# Fitting a Nanobody to an HPt Domain

The nanobody covered a mostly helical surface on an HPt domain-containing protein from *Desulfatirhabdium butyrativorans*. There a short loop led into a helix bearing both acidic and hydrophobic side chains, and a second helical stretch lay alongside.

Target sequence: MDFKTIAGNLGLDEEDIVEVAQLFIQTAPGELEKLAQAQRNMDAKLAAEAAHSIKGSSSTLGLDETAKLAQIVVKQGREKDLEGLKSSLPRLIQELQHTVASLSQQIKDRTG

Starting nanobody: EVQLVESGGGLVQAGGSLRLSCVASGITLKHRLLAWYRQPPGNERDWVATIGRSGTLYADSVKGRFTVSRDNAKNTLYLQMNSLEPEDTATYYCWDFKERIWGQGTLVTVSS

Structure prediction before any mutation:
Amino acid sequence: MDFKTIAGNLGLDEEDIVEVAQLFIQTAPGELEKLAQAQRNMDAKLAAEAAHSIKGSSSTLGLDETAKLAQIVVKQGREKDLEGLKSSLPRLIQELQHTVASLSQQIKDRTG
Amino acid sequence: EVQLVESGGGLVQAGGSLRLSCVASGITLKHRLLAWYRQPPGNERDWVATIGRSGTLYADSVKGRFTVSRDNAKNTLYLQMNSLEPEDTATYYCWDFKERIWGQGTLVTVSS
Repeated sequence: MDFKTIAGNLGLDEEDIVEVAQLFIQTAPGELEKLAQAQRNMDAKLAAEAAHSIKGSSSTLGLDETAKLAQIVVKQGREKDLEGLKSSLPRLIQELQHTVASLSQQIKDRTG
Repeated sequence: EVQLVESGGGLVQAGGSLRLSCVASGITLKHRLLAWYRQPPGNERDWVATIGRSGTLYADSVKGRFTVSRDNAKNTLYLQMNSLEPEDTATYYCWDFKERIWGQGTLVTVSS
């Protein structure tokens, strides 16, 4: 979904969407590191904290699938559902990586 | 130096109204991407509303009840909150996407 479509769906200017997307991309490596650490250590609290941040920023861009996966991890982390987290953490990490790559390419195409 | 200062919080009965202000210094708010967040007691900050160059976006939980606006002459961001409910109780923060800064927050308490 391109920035023009996201802007139209959300009712914001395309320039505003690009600014939010740039911030998302810039902060994503830190959140990915926290998710990876949570996965390695089975740290439910860290998982919930990182996922909550991702849910918030994904929601502001209308990134429904990313926000949905993030909410699952938030819930499981708060409930200390370690078995659920074993499957949901890798899914969220993969989805976040894909989303960042997609947004980065769109910014490159827009300016390039 | 860039600063955001929230004010207007207080105790209000359910069903009541309140207007929050966020006065900025060191930046000009015209055309700027800004948001309101809130932090309920014991919980993480949740996104409330965003105002961009010409559009606004709201969280589902506040749509139709809250209105974000900007007075460029006063360099002030507003959040008009109507039909307040006890679940709206939180410390409210304004956020500037470009400088990545928060204000100190203003507490809103909604009693039943």

All structures and changes in binding described here were predicted, not measured. Residues were numbered sequentially along each chain, without an antibody numbering scheme. Every mutation was made in the binder, and each mutant was built on and compared with the current lead, the best design up to that point.

## 1. Leu33→Phe + Gly55→Gln + Arg100→Lys

In the model, Leu33→Phe + Gly55→Gln + Arg100→Lys rendered the binder less sticky toward the target. Originally, Leu33 in CDR1 lay against target Asp16 and Glu19, and Gly55 in CDR2 grazed target Gly11 and Leu12. Arg100 in CDR3 rested on target Leu23 and hydrogen-bonded to target Gln26. The mutant could not be placed reliably, and no single mutation could be blamed. The starting design remained the current lead.

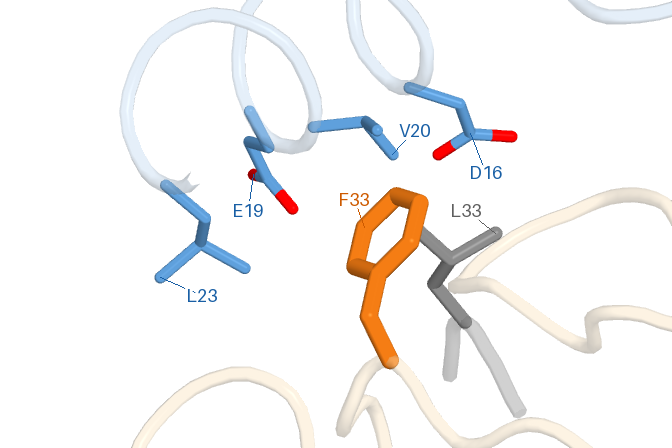
Leu33→Phe is shown with the old side chain gray, the new one orange, and target Asp16, Glu19, Val20 and Leu23 blue. In every panel, a dashed line is a polar contact in that particular model; the text counts only contacts that most of the models share.

## 2. Leu33→Phe + Gly55→Arg + Arg100→Tyr

Leu33→Phe + Gly55→Arg + Arg100→Tyr was expected to weaken the complex greatly, and was discarded. No dependable structure emerged. Because the first mutant also carried Phe33, the steeper decline presumably reflected the bulkier Arg55, the more rigid Tyr100, or both.

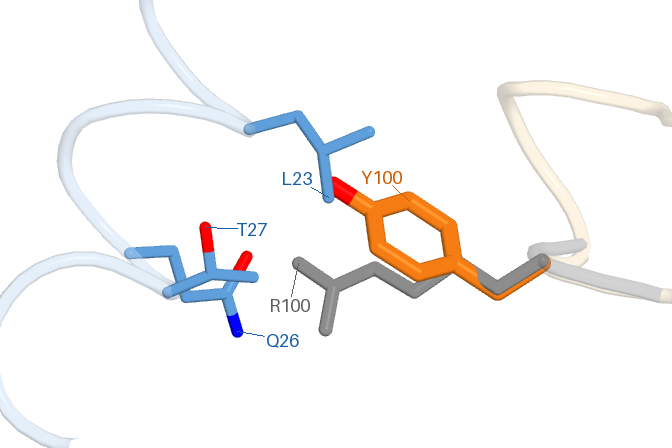
Arg100→Tyr is overlaid on the earlier pose beside target Leu23, Gln26 and Thr27.

## 3. Leu33→Lys

Introducing Leu33→Lys was predicted to lower binding sharply. A positive charge might have seemed a natural partner for target Asp16 and Glu19, yet the mutant found no convincing position. Acidic side chains also have nonpolar methylene groups, and the branched leucine may have fitted against these better than a long, flexible lysine could. Leu33 stayed.

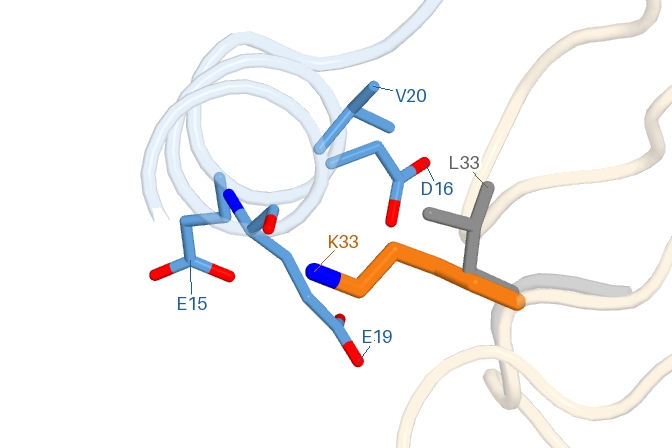
Leu33→Lys is overlaid on the earlier pose near target Glu15, Asp16, Glu19 and Val20.

## 4. Arg100→Glu

As modelled, Arg100→Glu left the binder about as sticky as before. Glu100 kept the hydrogen bond to target Gln26, whose amide can both donate and accept, but no longer rested on target Leu23. Binder Trp95 gained contact with that leucine, while binder Arg45 lost a backbone hydrogen bond to target His52. These changes apparently balanced, and the current lead kept Arg100.

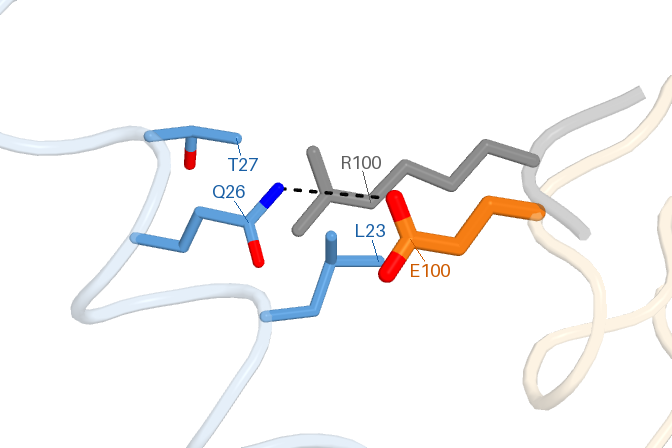
Arg100→Glu is shown with target Leu23, Gln26 and Thr27.

## 5. Arg53→Val

Arg53→Val was expected to weaken the complex. Arg53 in CDR2 had formed salt bridges with target Glu15 and Asp16, plus a backbone hydrogen bond to the latter. The mutant's geometry was uncertain, but a short, neutral valine could not supply those ion pairs, which probably explained the loss. Arginine was retained.

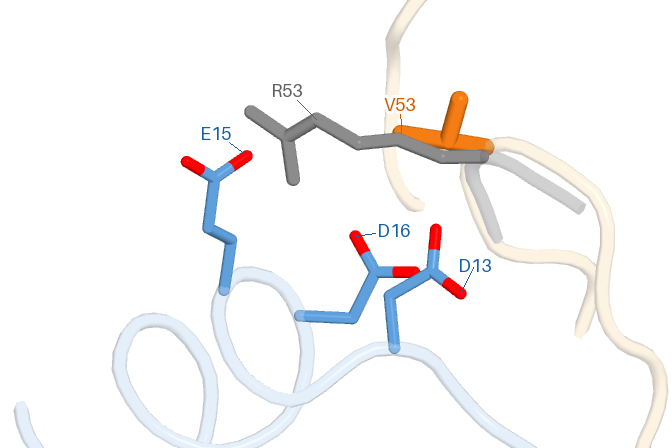
Arg53→Val is overlaid on the earlier pose beside target Asp13, Glu15 and Asp16.

## 6. Leu33→Arg

Introducing Leu33→Arg was predicted to cut binding severely, so the current lead stood. Leucine's fit against target Asp16 and Glu19 gave way to no well-defined arrangement. As with lysine, the result suggested that an opposite charge could not make up for an unsuitable shape or the cost of shedding water.

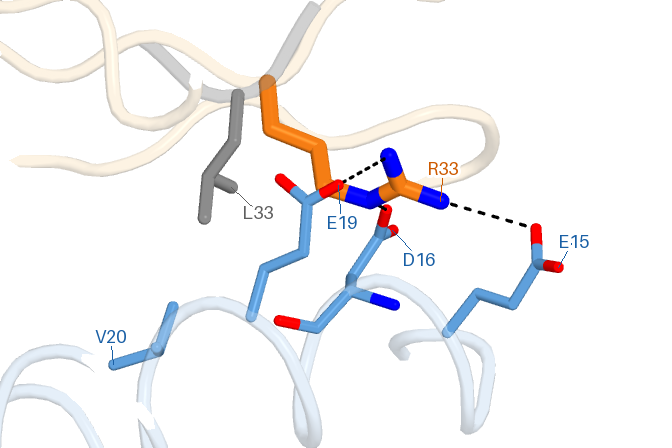
Leu33→Arg is shown with target Glu15, Asp16, Glu19 and Val20.

## 7. Gly55→Asp

In the calculation, Gly55→Asp made the binder far less sticky, and it was dropped. Glycine had only brushed the target loop at Gly11 and Leu12, and the mutant gave no trustworthy contacts to compare. Perhaps there was no room for a side chain, or CDR2 needed glycine's backbone freedom. A carboxylate near an acidic surface may have added repulsion.

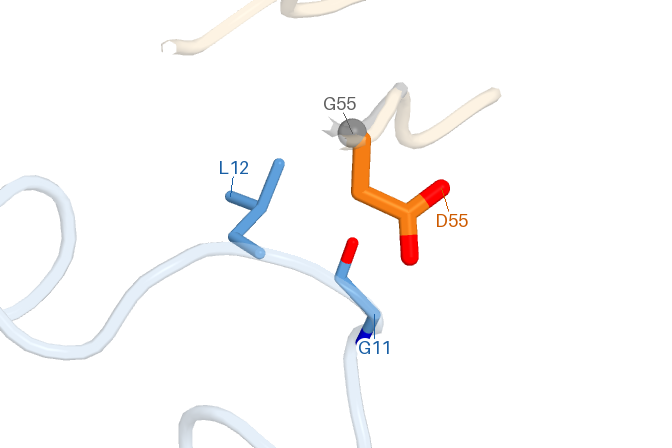
Gly55→Asp is overlaid on the earlier pose next to target Gly11 and Leu12.

## 8. Phe97→Arg + Arg100→Thr

Phe97→Arg + Arg100→Thr was expected to weaken the complex drastically, and neither was kept. Phe97 in CDR3 had covered target Val20 and Leu23, while Arg100 reached target Leu23 and Gln26. The new contacts were unresolved. A charge on the hydrophobic patch and a shorter reach from position 100 were both plausible costs.

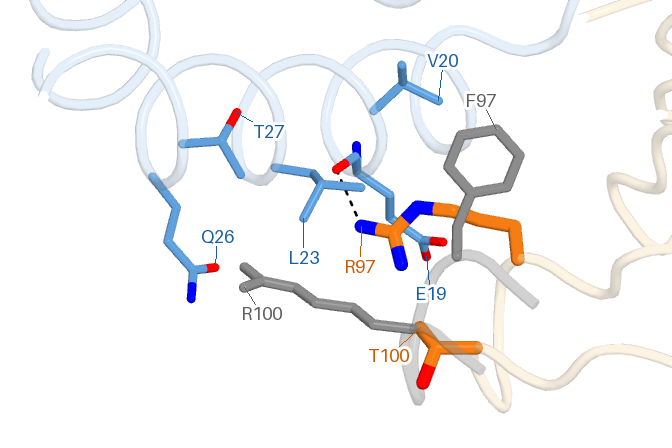
Phe97→Arg + Arg100→Thr is shown with target Glu19, Val20, Leu23 and Gln26.

## 9. Leu57→Phe

Introducing Leu57→Phe was predicted to raise binding to the target. Leu57 in CDR2 had lain against target Leu10 alone, whereas Phe57 spanned target Leu10 and Leu12. Binder Trp47, in the framework, also gained contact with target Ser59. The broad aromatic ring probably buried more of the two leucines' nonpolar surface. This mutant became the current lead.

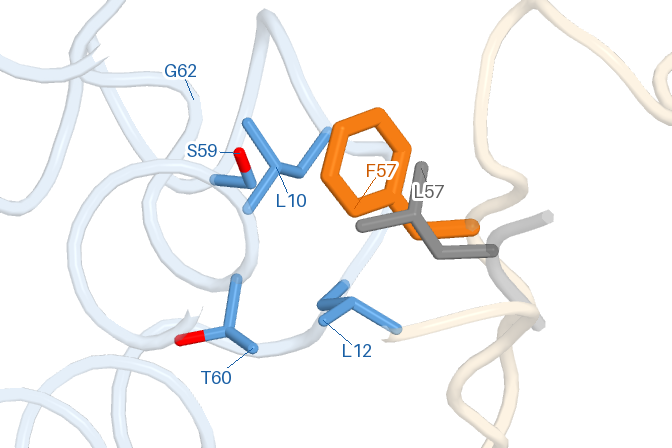
Leu57→Phe is shown with target Leu10, Leu12, Ser59 and Thr60.

## 10. Gly55→Ala + Thr56→His

In the model, Gly55→Ala + Thr56→His rendered the binder much less sticky, and the pair was rejected. Both original residues had skimmed target Gly11 and Leu12, with Thr56 also near target Leu10. No reliable complex was obtained. Added bulk beside this loop may have disturbed CDR2, although the two effects could not be separated.

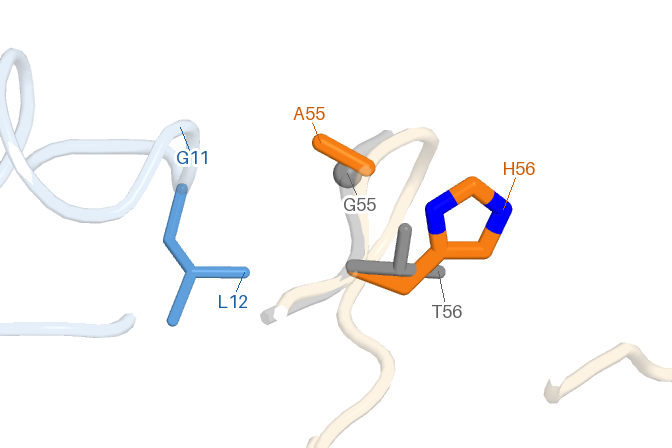
Gly55→Ala + Thr56→His is overlaid on the earlier pose by target Gly11 and Leu12.

## 11. Leu33→Lys + Lys98→Glu

Leu33→Lys + Lys98→Glu was expected to leave the complex far weaker, and was set aside. The mutant's placement was uncertain. Leu33→Lys alone had already been very costly beside target Asp16 and Glu19. Lys98 had lightly touched that same glutamate, so reversing its charge might have added repulsion, but its share was unknown.

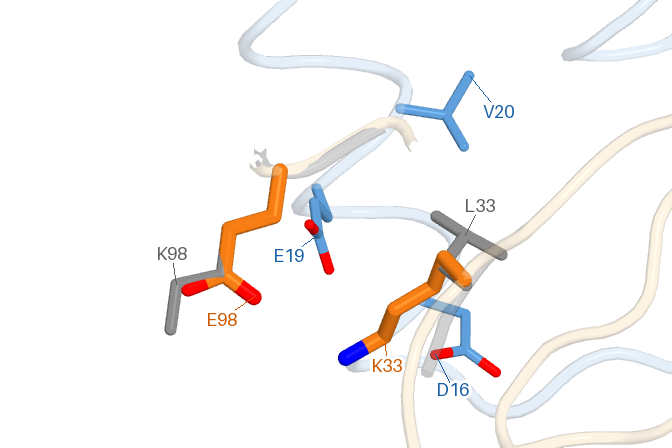
Leu33→Lys + Lys98→Glu is overlaid on the earlier pose near target Asp16, Glu19 and Val20.

## 12. Leu33→Tyr

Introducing Leu33→Tyr was predicted to lower binding steeply, and leucine again stayed. No credible arrangement replaced its contacts with target Asp16 and Glu19. Since tyrosine is neutral, charge alone could not explain the losses here. Every replacement had been longer or bulkier than leucine, which pointed to a confined space.

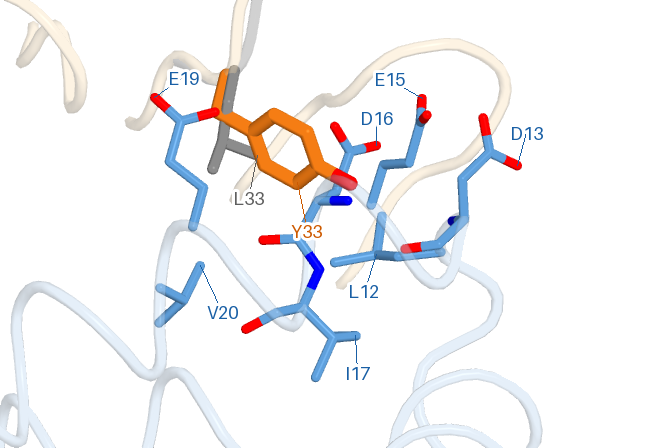
Leu33→Tyr is overlaid on the earlier pose among target residues including Asp16, Glu19 and Val20.

## 13. Arg100→Lys

As computed, Arg100→Lys made the binder neither appreciably more nor less sticky. Lysine reproduced both the contact with target Leu23 and the hydrogen bond to target Gln26. Its nonpolar stem and charged tip apparently served as well as arginine's. With no clear gain, the current lead was unchanged.

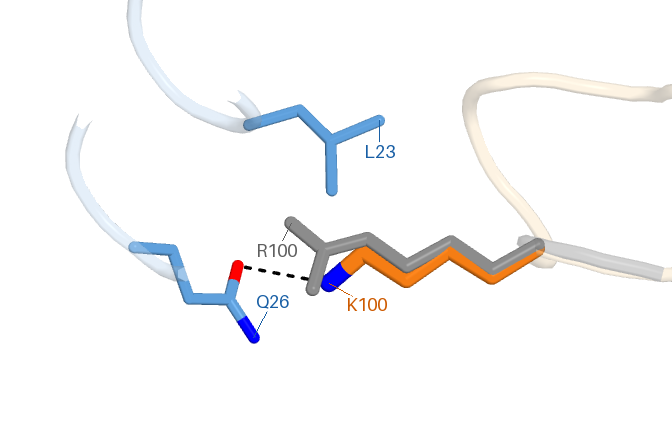
Arg100→Lys is shown with target Leu23 and Gln26.

## 14. Phe97→Ile

Phe97→Ile was expected to weaken the complex greatly, and was not adopted. Although isoleucine preserved the hydrophobic character facing target Val20 and Leu23, the mutant had no dependable binding geometry. A shorter, β-branched side chain probably could not cover that patch as a flat ring did.

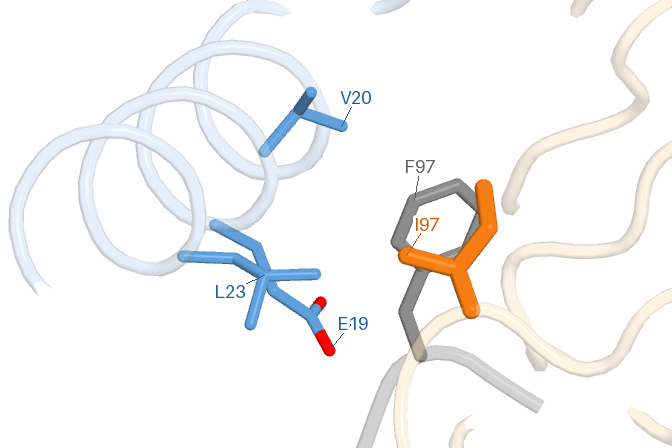
Phe97→Ile is shown with target Glu19, Val20 and Leu23.

## 15. Leu33→Arg + Ser54→Tyr + Arg100→Leu

Introducing Leu33→Arg + Ser54→Tyr + Arg100→Leu was predicted to reduce binding severely, and the current lead held. The new interface could not be defined, but Leu33→Arg had caused a large loss by itself. In addition, a bulky ring replaced the small Ser54 that had hydrogen-bonded to target Asp13, and the Leu100 side chain could not hydrogen-bond to target Gln26. Neither cost was isolated.

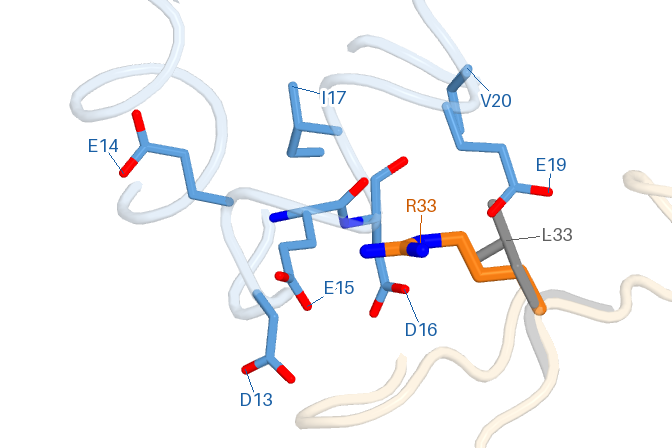
Leu33→Arg is overlaid on the earlier pose among target residues including Asp13, Asp16 and Glu19.

## 16. Leu34→Phe + Phe97→Tyr

In the model, Leu34→Phe + Phe97→Tyr rendered the binder stickier toward the target. Tyr97 kept a ring on target Val20 and Leu23 and also reached target Glu19, its hydroxyl perhaps suiting the polar rim of the patch. Position 34 in CDR1 made no lasting target contact before or after, though it might have altered the nanobody's own packing. Neither mutation could be credited alone, and both entered the current lead.

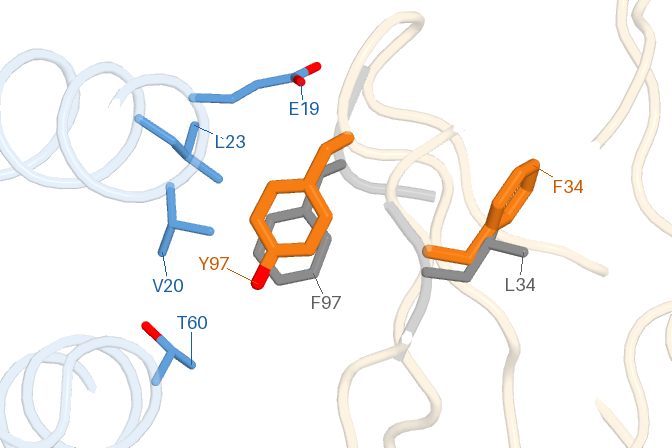
Leu34→Phe + Phe97→Tyr is shown with target Glu19, Val20, Leu23 and Thr60.

## 17. Leu29→Val + His31→Lys + Arg100→Lys

Leu29→Val + His31→Lys + Arg100→Lys was expected to strengthen the complex. The contacts did not explain why. Positions 29 and 31 in CDR1 had no steady partner on the target in either form, and Lys100 kept the bond to target Gln26 while losing contact with target Leu23. Since Arg100→Lys alone had been neutral earlier, a change in CDR1 shape or longer-range attraction between Lys31 and the acidic surface was possible. All three mutations joined the current lead.

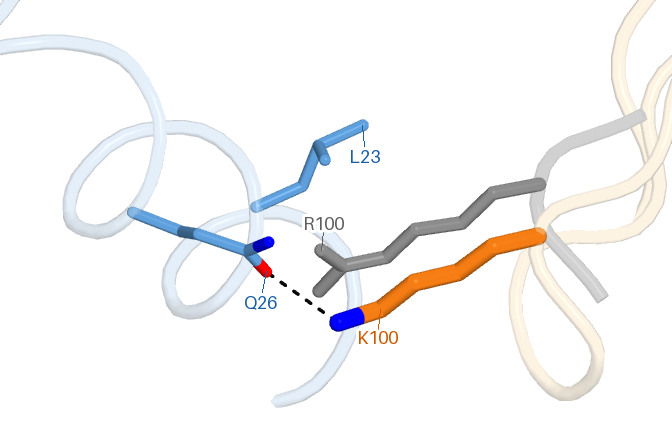
Arg100→Lys is shown beside target Leu23 and Gln26.

## 18. Tyr97→Phe + Lys100→Arg

Introducing the reversions Tyr97→Phe + Lys100→Arg was predicted to lower binding, and neither was kept. Phe97 covered target Val20 and Leu23, as did Tyr97 in the current lead, where its contact with target Glu19 had lapsed. Arg100 held target Gln26 and regained target Leu23, and binder Phe57 reached target Thr60. The added contacts therefore did not account for the decline. The earlier equivalence of lysine and arginine hinted that the tyrosine hydroxyl mattered, without proving it.

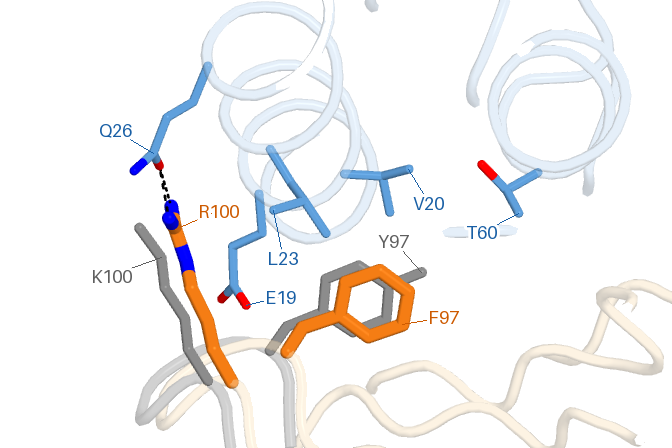
Tyr97→Phe + Lys100→Arg is shown with target Glu19, Val20, Leu23, Gln26 and Thr60.

## 19. Arg53→Leu + Phe57→Ser + Lys100→Thr

As modelled, Arg53→Leu + Phe57→Ser + Lys100→Thr made the binder far less sticky, and the current lead stood. The mutations removed the charge paired with target Glu15 and Asp16, deleted the ring covering target Leu10 and Leu12, and shortened the side chain reaching target Gln26. The mutant could not be positioned reliably, probably because several supports went at once.

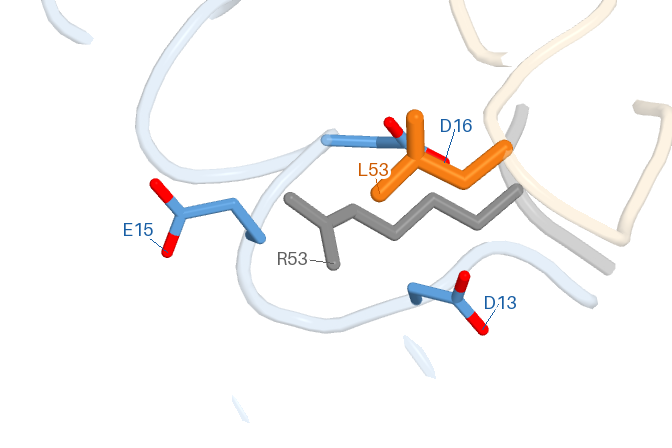
Arg53→Leu is shown with target Asp13, Glu15 and Asp16.

## The final design and what the target favored

The best design was mutant 17, which carried Leu29→Val + His31→Lys + Leu34→Phe + Leu57→Phe + Phe97→Tyr + Arg100→Lys. It was predicted to bind far better than the starting nanobody, and its interface was modelled with confidence.

Final sequence: EVQLVESGGGLVQAGGSLRLSCVASGITVKKRLFAWYRQPPGNERDWVATIGRSGTFYADSVKGRFTVSRDNAKNTLYLQMNSLEPEDTATYYCWDYKEKIWGQGTLVTVSS

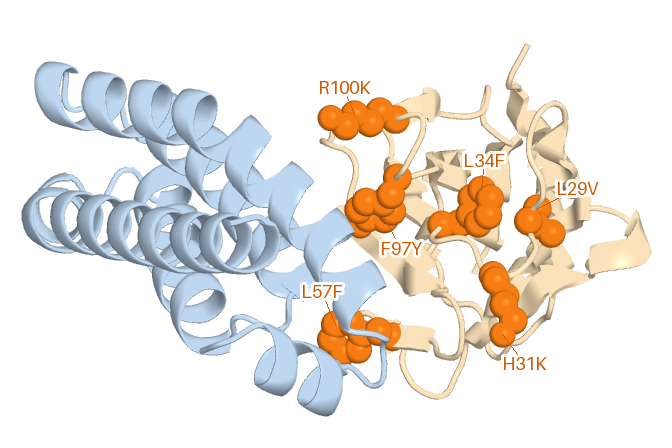
The final complex is shown with the target pale blue, the binder pale orange, and side chains that differ from the start as orange spheres.

The predictions favored aromatic rings on two hydrophobic patches: binder Phe57 over target Leu10 and Leu12, and binder Tyr97 over target Val20 and Leu23. At the acidic stretch they favored a positive Arg53, paired with target Glu15 and Asp16, while the small Ser54 hydrogen-bonded to target Asp13. Position 100 was more permissive, accepting arginine, lysine or glutamate as a polar partner for target Gln26. Binder Val29, Lys31 and Phe34 arrived in favorable combinations, but their individual roles were unresolved.

Several binder residues that were never mutated completed the interface. Glu44 and Asp46 met target His52, Trp47 lay against target Ser59 and Thr60, and Trp95 rested on target Leu23.

The predictions argued against removing the charge at binder position 53, exchanging the ring at 97 for an aliphatic side chain, or adding a side chain to Gly55. Most consistently, they favored a compact, nonpolar leucine at position 33 over larger or positively charged residues, even though its neighbors on the target were acidic.